Interviewer: The target is the anti-sigma factor antagonist from Nitrospirales: MLAVREHSQHNTKILDLSGCFDANSKLGLEVAILGAKEMGCQHIILNFSDISWIDSLGLGQLFLWYHKMRPHHVHLSIVSPQPTVKDLLESTHLSEIVPIYQSENEALEAHLQSPSS

The starting nanobody, numbered sequentially, is: QVQLQESGGGLVQAGGSLRLSCATSTHISDLLIVAWFRQAPGKEREFVAVLWVEFNFTDYANSVKNRFTISRDNAKNTVYLQMNSLKPEDTAVYYCAASNIDDFSGDYDDLKNWGQGTQVTVSS

Backbone model:
Amino acid sequence: MLAVREHSQHNTKILDLSGCFDANSKLGLEVAILGAKEMGCQHIILNFSDISWIDSLGLGQLFLWYHKMRPHHVHLSIVSPQPTVKDLLESTHLSEIVPIYQSENEALEAHLQSPSS
Amino acid sequence: QVQLQESGGGLVQAGGSLRLSCATSTHISDLLIVAWFRQAPGKEREFVAVLWVEFNFTDYANSVKNRFTISRDNAKNTVYLQMNSLKPEDTAVYYCAASNIDDFSGDYDDLKNWGQGTQVTVSS
């Protein structure tokens, strides 16, 4: 089960995620991401510091939301993944479309410096 | 709508190889995901292999890992399942399935476009 806590900083929504990122996380993630989009956020930070495990269906949900948010100019990034999760995100090349940072501040700074694409 | 047609099934002895083909009615790059499933008589349909198209990421059921390989040929709009070291337990009807970004629900079992299947029979 995925748990989601939210907070905002300007046009960025930060989602503090905990638990497992698998097939059961579909609804919780959908509600949070669509909620952020409806509030007009341009950037959604997925805080992975408390994510203990991710499988191929969890990865699929990240790919899905990357593609669904691109037309709306909403950018996703991941912060603070644990080492085993980080290695998986990099080996599957998800990090090439959803950037990974060590902290919220790094993600916020990178987004402000990056031209919208 | 994506239309899918499997081919390449048949009878093979244990230890042998077959390559299944899944012809797609659209360019493969328009798809998000293509997967293979199988269903043996009296059993539930089970996941075999998946290809996430954009990043060429693949995954497999444990029972076929290192024996089966999913691949594609964009010029022919065809996805393949190479099946090596076949066992009698691999006997089943094999289905390909696919979704694009608009109809994928986030679960392999809920793919919206399915082929009609091709029979693979592995004799001992």
């Amino acid at each position: 089960m995925l748990a989601v806590r939210e907070h905002s900083q300007h046009n960025t929504k930060i989602l503090d995620l905990s638990g497992c990122f698998d097939a059961n996380s579909k609804l919780g993630l959908e509600v949070a991401i669509l909620g952020a989009k409806e509030m007009g956020c341009q950037h959604i930070i997925l805080n992975f510091s408390d994510i203990s495990w991710i499988d191929s269906l969890g990865l699929g949900q990240l790919f899905l939301w990357y593609h669904k948010m691109r037309p709306h100019h909403v950018h996703l990034s991941i912060v603070s993944p644990q080492p085993t999760v980080k290695d998986l995100l990099e080996s599957t090349h998800l990090s090439e479309i959803v950037p990974i940072y060590q902290s919220e501040n790094e993600a916020l700074e990178a987004h402000l410096q990056s031209p919208s694409s | 709508q994506v239309q899918l047609q499997e081919s390449g099934g048949g009878l093979v002895q244990a230890g042998g190889s077959l390559r299944l083909s899944c012809a797609t009615s659209t360019h493969i790059s328009d798809l998000l995901i293509v997967a293979w499933f199988r269903q043996a008589p009296g059993k539930e349909r089970e996941f075999v292999a998946v290809l996430w198209v954009e990043f060429n990421f693949t995954d497999y059921a444990n029972s076929v890992k290192n024996r089966f390989t999913i691949s594609r040929d964009n010029a022919k709009n065809t996805v393949y399942l190479q099946m090596n070291s076949l066992k009698p337990e691999d006997t089943a009807v094999y289905y390909c399935a696919a979704s694009n970004i608009d109809d994928f629900s986030g679960d392999y079992d809920d793919l919206k476009n399915w082929g009609q299947g091709t029979q693979v029979t592995v004799s001992s």

Designer: Every structure and outcome here is predicted, and none rests on measurement.

Interviewer: The first trial changes the binder's phenylalanines 55 and 57, in CDR2, to proline and leucine, and phenylalanine 104, in CDR3, to leucine. Is my colleague right that this variant binds more poorly?

Designer: Yes, by prediction. Three aromatic rings go at once, which may remove useful nonpolar surface. But neither version docks convincingly, so no contact explains the decline.

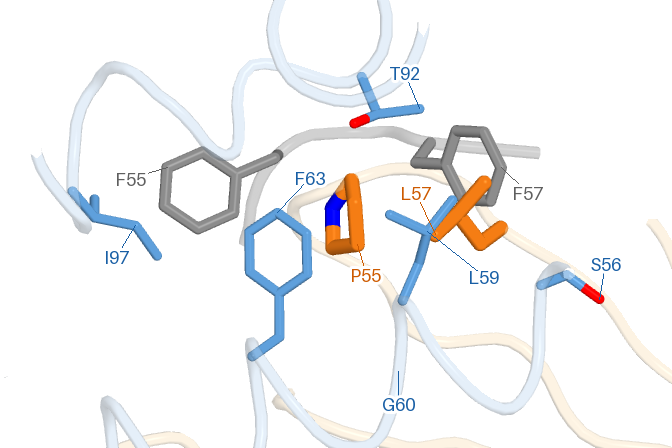
Phenylalanine 55 to proline and phenylalanine 57 to leucine near target Leu59 and Phe63, with old side chains gray, new ones orange and target residues blue. Each close-up shows one of several predicted models, with close polar atoms joined by dashes; the discussion ignores those that don't recur across predictions.

Interviewer: So if I change aspartate 59 to leucine, in CDR2, does binding go down?

Designer: Yes, predicted binding drops. Leucine cannot hydrogen-bond as a carboxylate can, though with the placement still uncertain, I cannot name a lost partner.

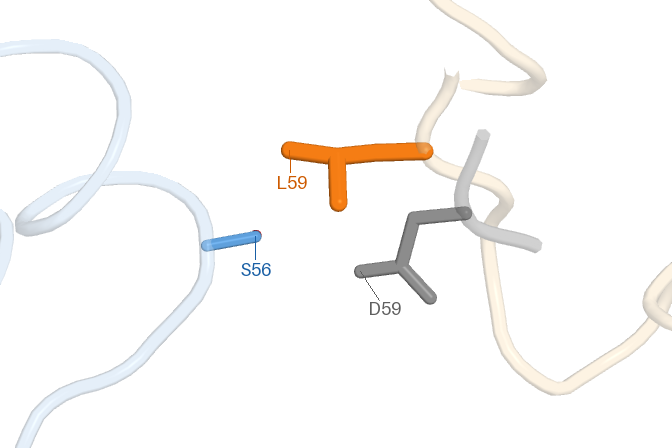
Aspartate 59 to leucine, with target Ser56.

Interviewer: Would tyrosine 108 to lysine, in CDR3, be worth keeping?

Designer: No, modelled binding declines. A ring gives way to a flexible, positively charged chain, and the binder still has no reliable position on the target.

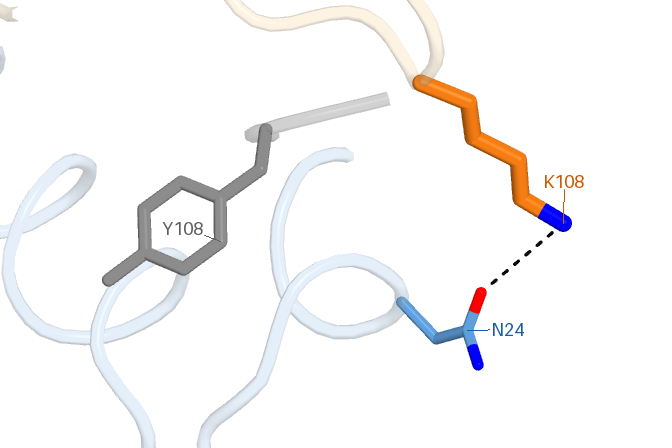
Tyrosine 108 to lysine, with target Asn24 and the old binder laid onto the new pose.

Interviewer: After tyrosine 108 to isoleucine, how well does it bind?

Designer: Less well than the start, the prediction says. Docking remains unresolved, but a plain hydrophobic side chain seems no substitute for tyrosine.

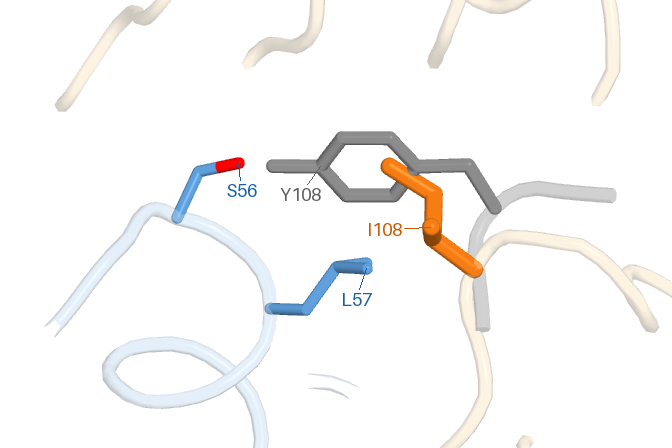
Tyrosine 108 to isoleucine, with target Ser56 and Leu57.

Interviewer: Does tyrosine 108 to tryptophan damage the interface?

Designer: Yes, binding is expected to suffer. There are no dependable contacts to compare. Since even another aromatic does worse, tyrosine's particular size or hydroxyl may matter. The start remains the working design.

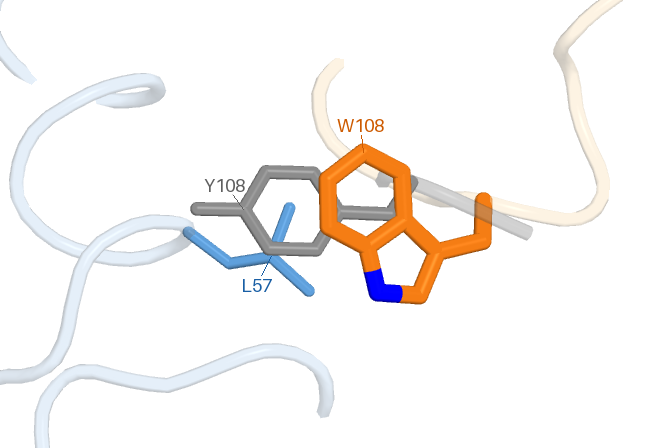
Tyrosine 108 to tryptophan, with target Leu57 and the old binder laid onto the new pose.

Interviewer: If glutamate 54 to phenylalanine went into CDR2, would the complex be more or less stable?

Designer: More stable, as computed, and this becomes the working design. The binder now takes a credible position, with its new ring against Phe63 on a target helix. That nonpolar surface probably suits a ring better than a charge that prefers water.

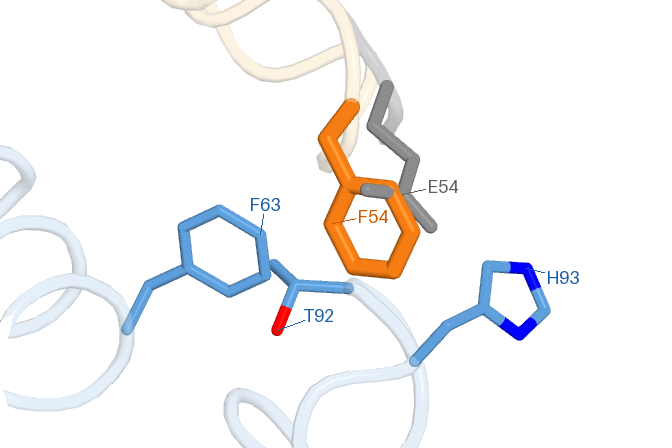
Glutamate 54 to phenylalanine, with target Phe63, Thr92 and His93 and the old binder laid onto the new pose.

Interviewer: My colleague thinks phenylalanine 104 to methionine binds more poorly than that design. Is it true?

Designer: Yes, the prediction agrees. The binder's Phe104 only grazes target Leu57, Gly60 and Leu64, yet with methionine the docking becomes uncertain. A rigid, flat side chain may fill that space better than a flexible one.

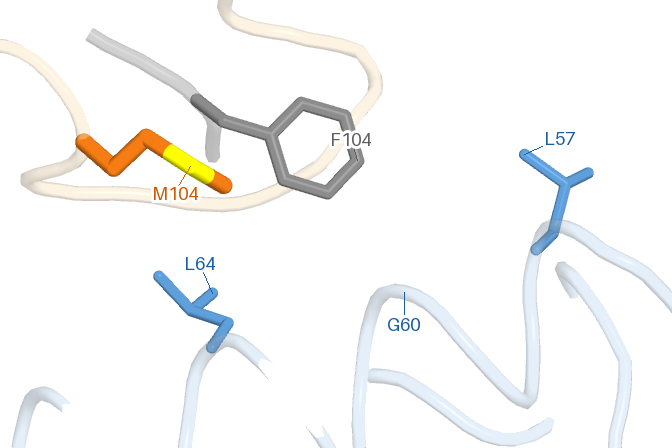
Phenylalanine 104 to methionine, with target Leu57, Gly60 and Leu64.

Interviewer: If I introduce phenylalanine 55 to tyrosine, does binding go down?

Designer: Yes, predicted binding falls sharply. The binder's Phe55 nestles among target Leu59, Gly60, Phe63 and Leu94, whereas the tyrosine variant has no trustworthy placement. I infer that the extra hydroxyl is awkward to accommodate in such an oily site.

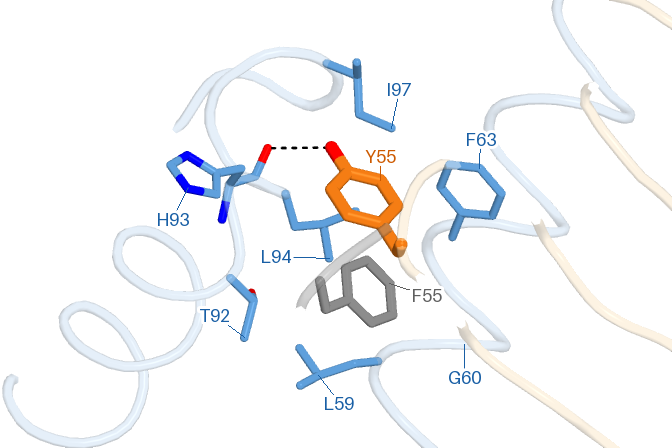
Phenylalanine 55 to tyrosine, with target Leu59, Gly60, Phe63 and Leu94.

Interviewer: Would phenylalanine 55 to leucine, aspartate 59 to glutamate and, in CDR3, aspartate 110 to leucine be worth adopting together?

Designer: Not especially; modelled binding barely changes, so the working design stays. The binder's Leu55 keeps the contacts with target Leu59, Phe63 and Leu94 but not Gly60. Its longer Glu59 hydrogen-bonds to target Ser56, which aspartate only brushes.

Meanwhile, position 110 loses its salt bridge to target Lys26, and hydrogen bonds disappear from binder Trp52 to target Ser56 and from the binder's Gly106 backbone to target Gln61. Gains and losses may cancel.

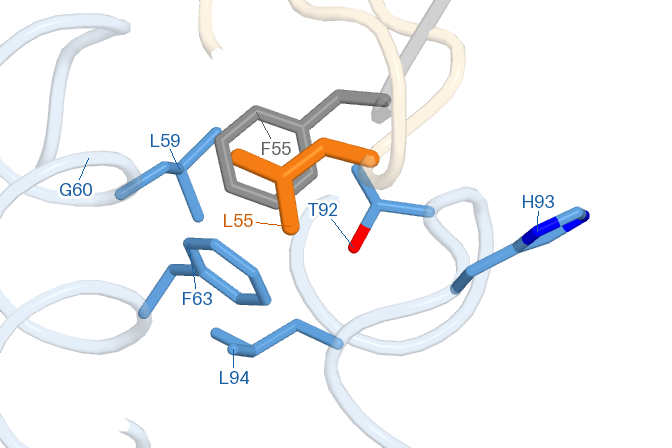
Phenylalanine 55 to leucine, with target Leu59, Phe63 and Leu94.

Interviewer: After leucine 32 to phenylalanine in CDR1, phenylalanine 57 to tyrosine in CDR2 and serine 105 to threonine in CDR3, how well does it bind?

Designer: Far better, by prediction, and all three enter the working design. The binder's Phe32 covers target Gly60 as well as Phe63; glycine has no side chain, leaving room for a ring to lie close to the helix. Binder Tyr57 keeps the old contacts with target Ser56, Leu59, Leu88 and Thr92. Binder Thr105 hydrogen-bonds to target Lys26, as serine does through its backbone.

Elsewhere, binder Asp59 and Phe104 settle against target Ser56 and Leu64 respectively, and binder Asp102 gains a hydrogen bond to target His67, while binder Tyr108 loses one to target Ser56. This trial cannot divide the credit.

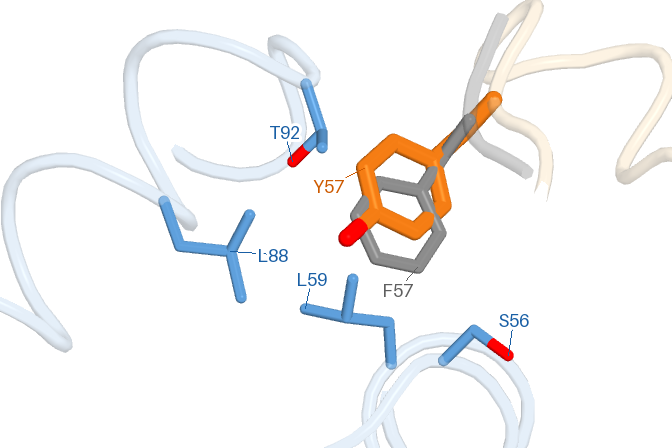
Phenylalanine 57 to tyrosine, with target Ser56, Leu59, Leu88 and Thr92.

Interviewer: Is the interface damaged by aspartate 59 to glutamate plus, in CDR3, isoleucine 101 to tryptophan and glycine 106 to arginine?

Designer: Yes, predicted binding suffers badly, and the docking turns unreliable. In the working design, binder Asp59 hydrogen-bonds to target Ser56, binder Ile101 fits against target Phe63, Leu64 and His67, and the binder's Gly106 backbone bonds to target Gln61. The two much bulkier CDR3 residues could crowd that fit, though neither is tested alone.

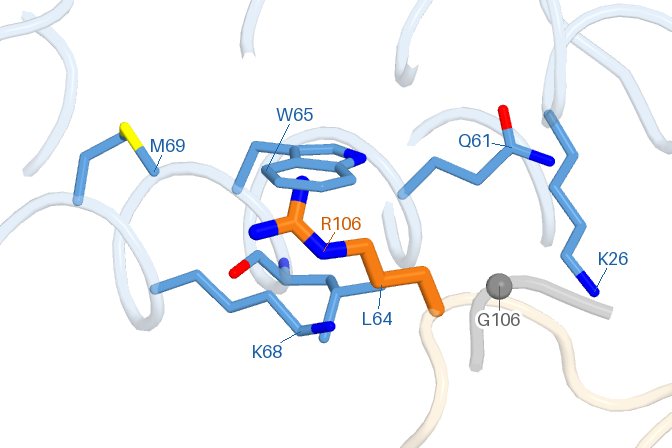
Glycine 106 to arginine, with target Gln61, Leu64 and Lys68 and the variant laid onto the earlier design's pose.

Interviewer: With aspartate 59 to glutamate, phenylalanine 104 to tryptophan and threonine 105 to lysine, would the complex be more or less stable?

Designer: More stable in the prediction, so all three carry forward. Binder Trp104 spreads across target Leu57, Gly60, Gln61 and Leu64, where phenylalanine rests only on Leu64. Binder Glu59 keeps the hydrogen bond to target Ser56 and adds one to its backbone.

There are apparent costs: that glutamate approaches the target's negative Asp55, and binder Lys105 gives up the bond to target Lys26 and sits near the target's positive Lys68. The broader ring and added bond plausibly outweigh them, but none of the changes is isolated.

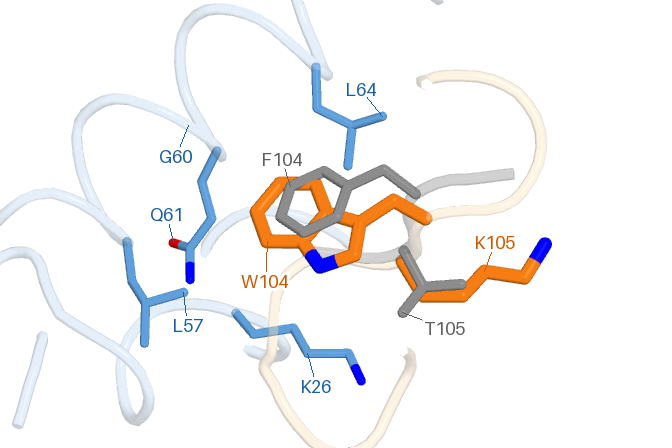
Phenylalanine 104 to tryptophan and threonine 105 to lysine, with target Lys26, Leu57, Gly60, Gln61 and Leu64.

Interviewer: Is my colleague right that asparagine 100 to aspartate, in CDR3, weakens binding?

Designer: No, computed binding is comparable. Neither residue makes lasting contact with the target, so the new charge probably has little to act on. The working design keeps asparagine.

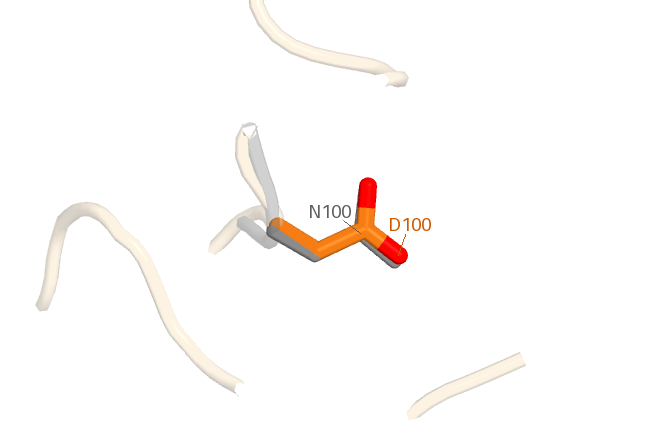
Asparagine 100 to aspartate, with no target residue close enough to draw.

Interviewer: So if I change tyrosine 57 to isoleucine, does binding go down?

Designer: Yes, it is predicted to drop. The binder's tyrosine spans target Ser56, Leu59, Leu88 and Thr92, while isoleucine just skims Leu59 and Thr92. Binder Phe55 picks up target Leu94, but binder Trp104 slips off target Gln61. The site seems to need a ring's reach.

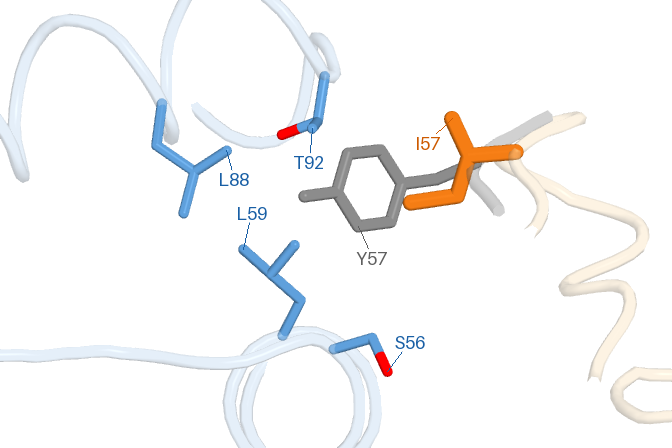
Tyrosine 57 to isoleucine, with target Ser56, Leu59, Leu88 and Thr92.

Interviewer: Would returning phenylalanine 32 to leucine be worthwhile?

Designer: No, modelled binding declines. Leucine still meets target Phe63 but leaves Gly60. Binder Tyr57 also loses target Leu59, although binder Phe55 gains target Leu94. This lone reversal suggests that the ring at 32 contributes to the earlier three-change gain.

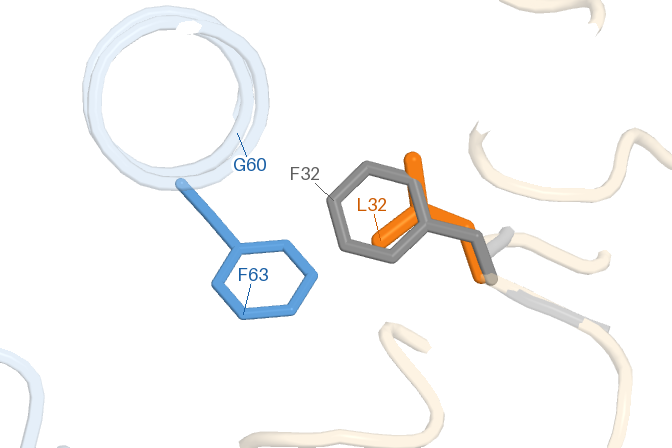
Phenylalanine 32 to leucine, with target Gly60 and Phe63.

Interviewer: After lysine 105 to tryptophan, tyrosine 108 to phenylalanine and aspartate 110 to glutamine, how well does it bind?

Designer: Much less well, according to the prediction. Binder Trp105 replaces a like-charge encounter with packing against target Lys68, and its backbone bonds to target Lys26. Binder Phe108 still lies against target Leu57, and binder Phe54 gains target Ile97.

However, the neutral Gln110 cannot keep the binder's salt bridge to target Lys26, and binder Tyr57 loses target Leu59. The bridge is a suspect, but an earlier combination loses it with little net effect, so the contacts do not fully explain so large a fall.

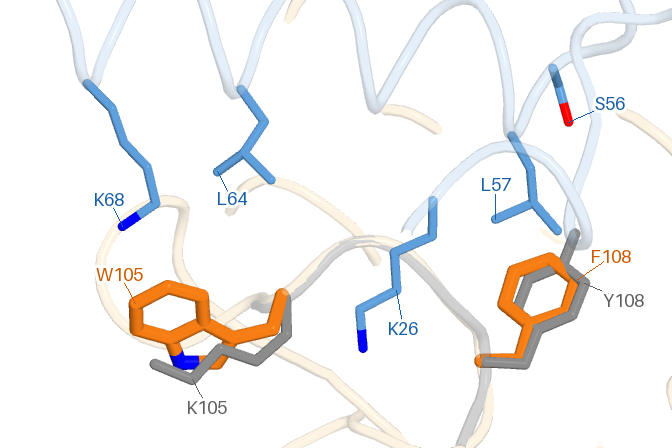
Lysine 105 to tryptophan and tyrosine 108 to phenylalanine, with target Lys26, Leu57 and Lys68.

Interviewer: Do phenylalanine 55 to tyrosine, aspartate 102 to glutamate and tyrosine 108 to arginine together damage the interface?

Designer: Yes, binding is expected to suffer. Binder Tyr55 keeps its packing and adds hydrogen bonds to the target backbone at Ser56 and Gly60. Binder Glu102 stays bonded to target His67 and leans against it, and the binder's Lys105 backbone gains a bond to target Lys26.

Yet binder Arg108 hardly reaches target Leu57, and the binder's Trp52, Phe54 and Tyr57 lose contact with target Gly60, Phe63 and Leu59 respectively. The new hydrogen bonds apparently fail to pay for the lost packing.

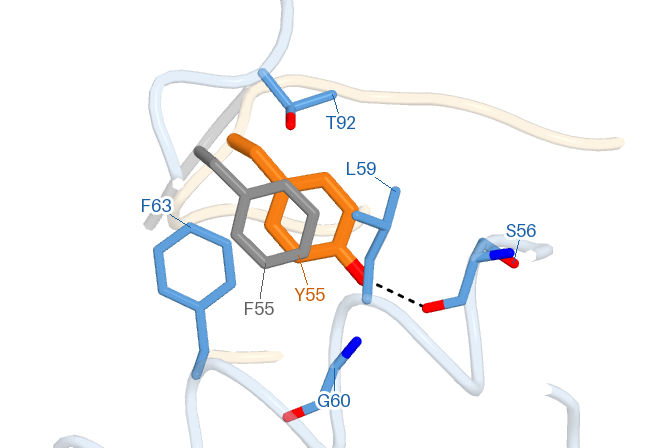
Phenylalanine 55 to tyrosine, with target Ser56, Leu59, Gly60, Phe63 and Thr92.

Interviewer: Which design comes out best overall?

Designer: The working design from the twelfth trial, with a confidently modelled interface and far better predicted binding than the start. Its new residues are Phe32, Phe54, Tyr57, Glu59, Trp104 and Lys105.

Its sequence is: QVQLQESGGGLVQAGGSLRLSCATSTHISDLFIVAWFRQAPGKEREFVAVLWVFFNYTEYANSVKNRFTISRDNAKNTVYLQMNSLKPEDTAVYYCAASNIDDWKGDYDDLKNWGQGTQVTVSS

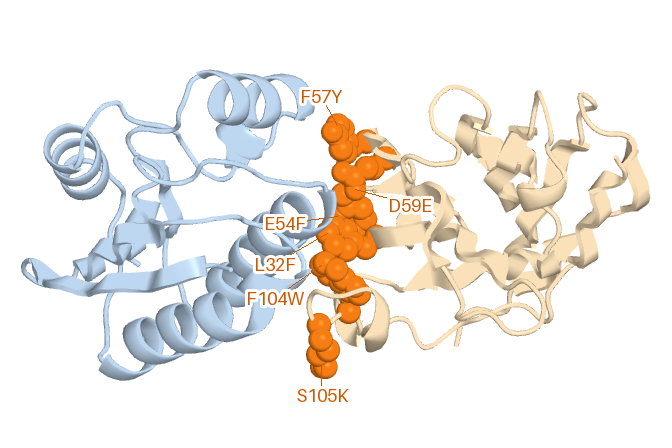
The whole final complex, with the target pale blue, the binder pale orange and side chains that differ from the start as orange spheres.

Interviewer: What does this target want from a binder?

Designer: The predictions favor aromatic cover over the target's helical surface from Ser56 to Leu64. The binder's Phe32, Phe54 and Phe55 gather around target Phe63, joined by the more compact Ile101. Its Trp52 and Trp104 lie over target Leu57 and Gly60, its Tyr57 reaches target Leu88 and Thr92, and its Tyr108 meets target Leu57.

Around that core, they favor polar partners: binder Trp52 and Glu59 for target Ser56, binder Asp102 for target His67, the binder's Gly106 backbone for target Gln61, and binder Asp110 for target Lys26.

They argue against swapping the binder's rings at 32, 57 or 104 for aliphatic chains, adding a hydroxyl at 55, restoring glutamate at 54 or replacing Tyr108. Enlarging 101 and 106 together also looks risky, and extra hydrogen bonds seem a poor trade if they loosen the aromatic packing.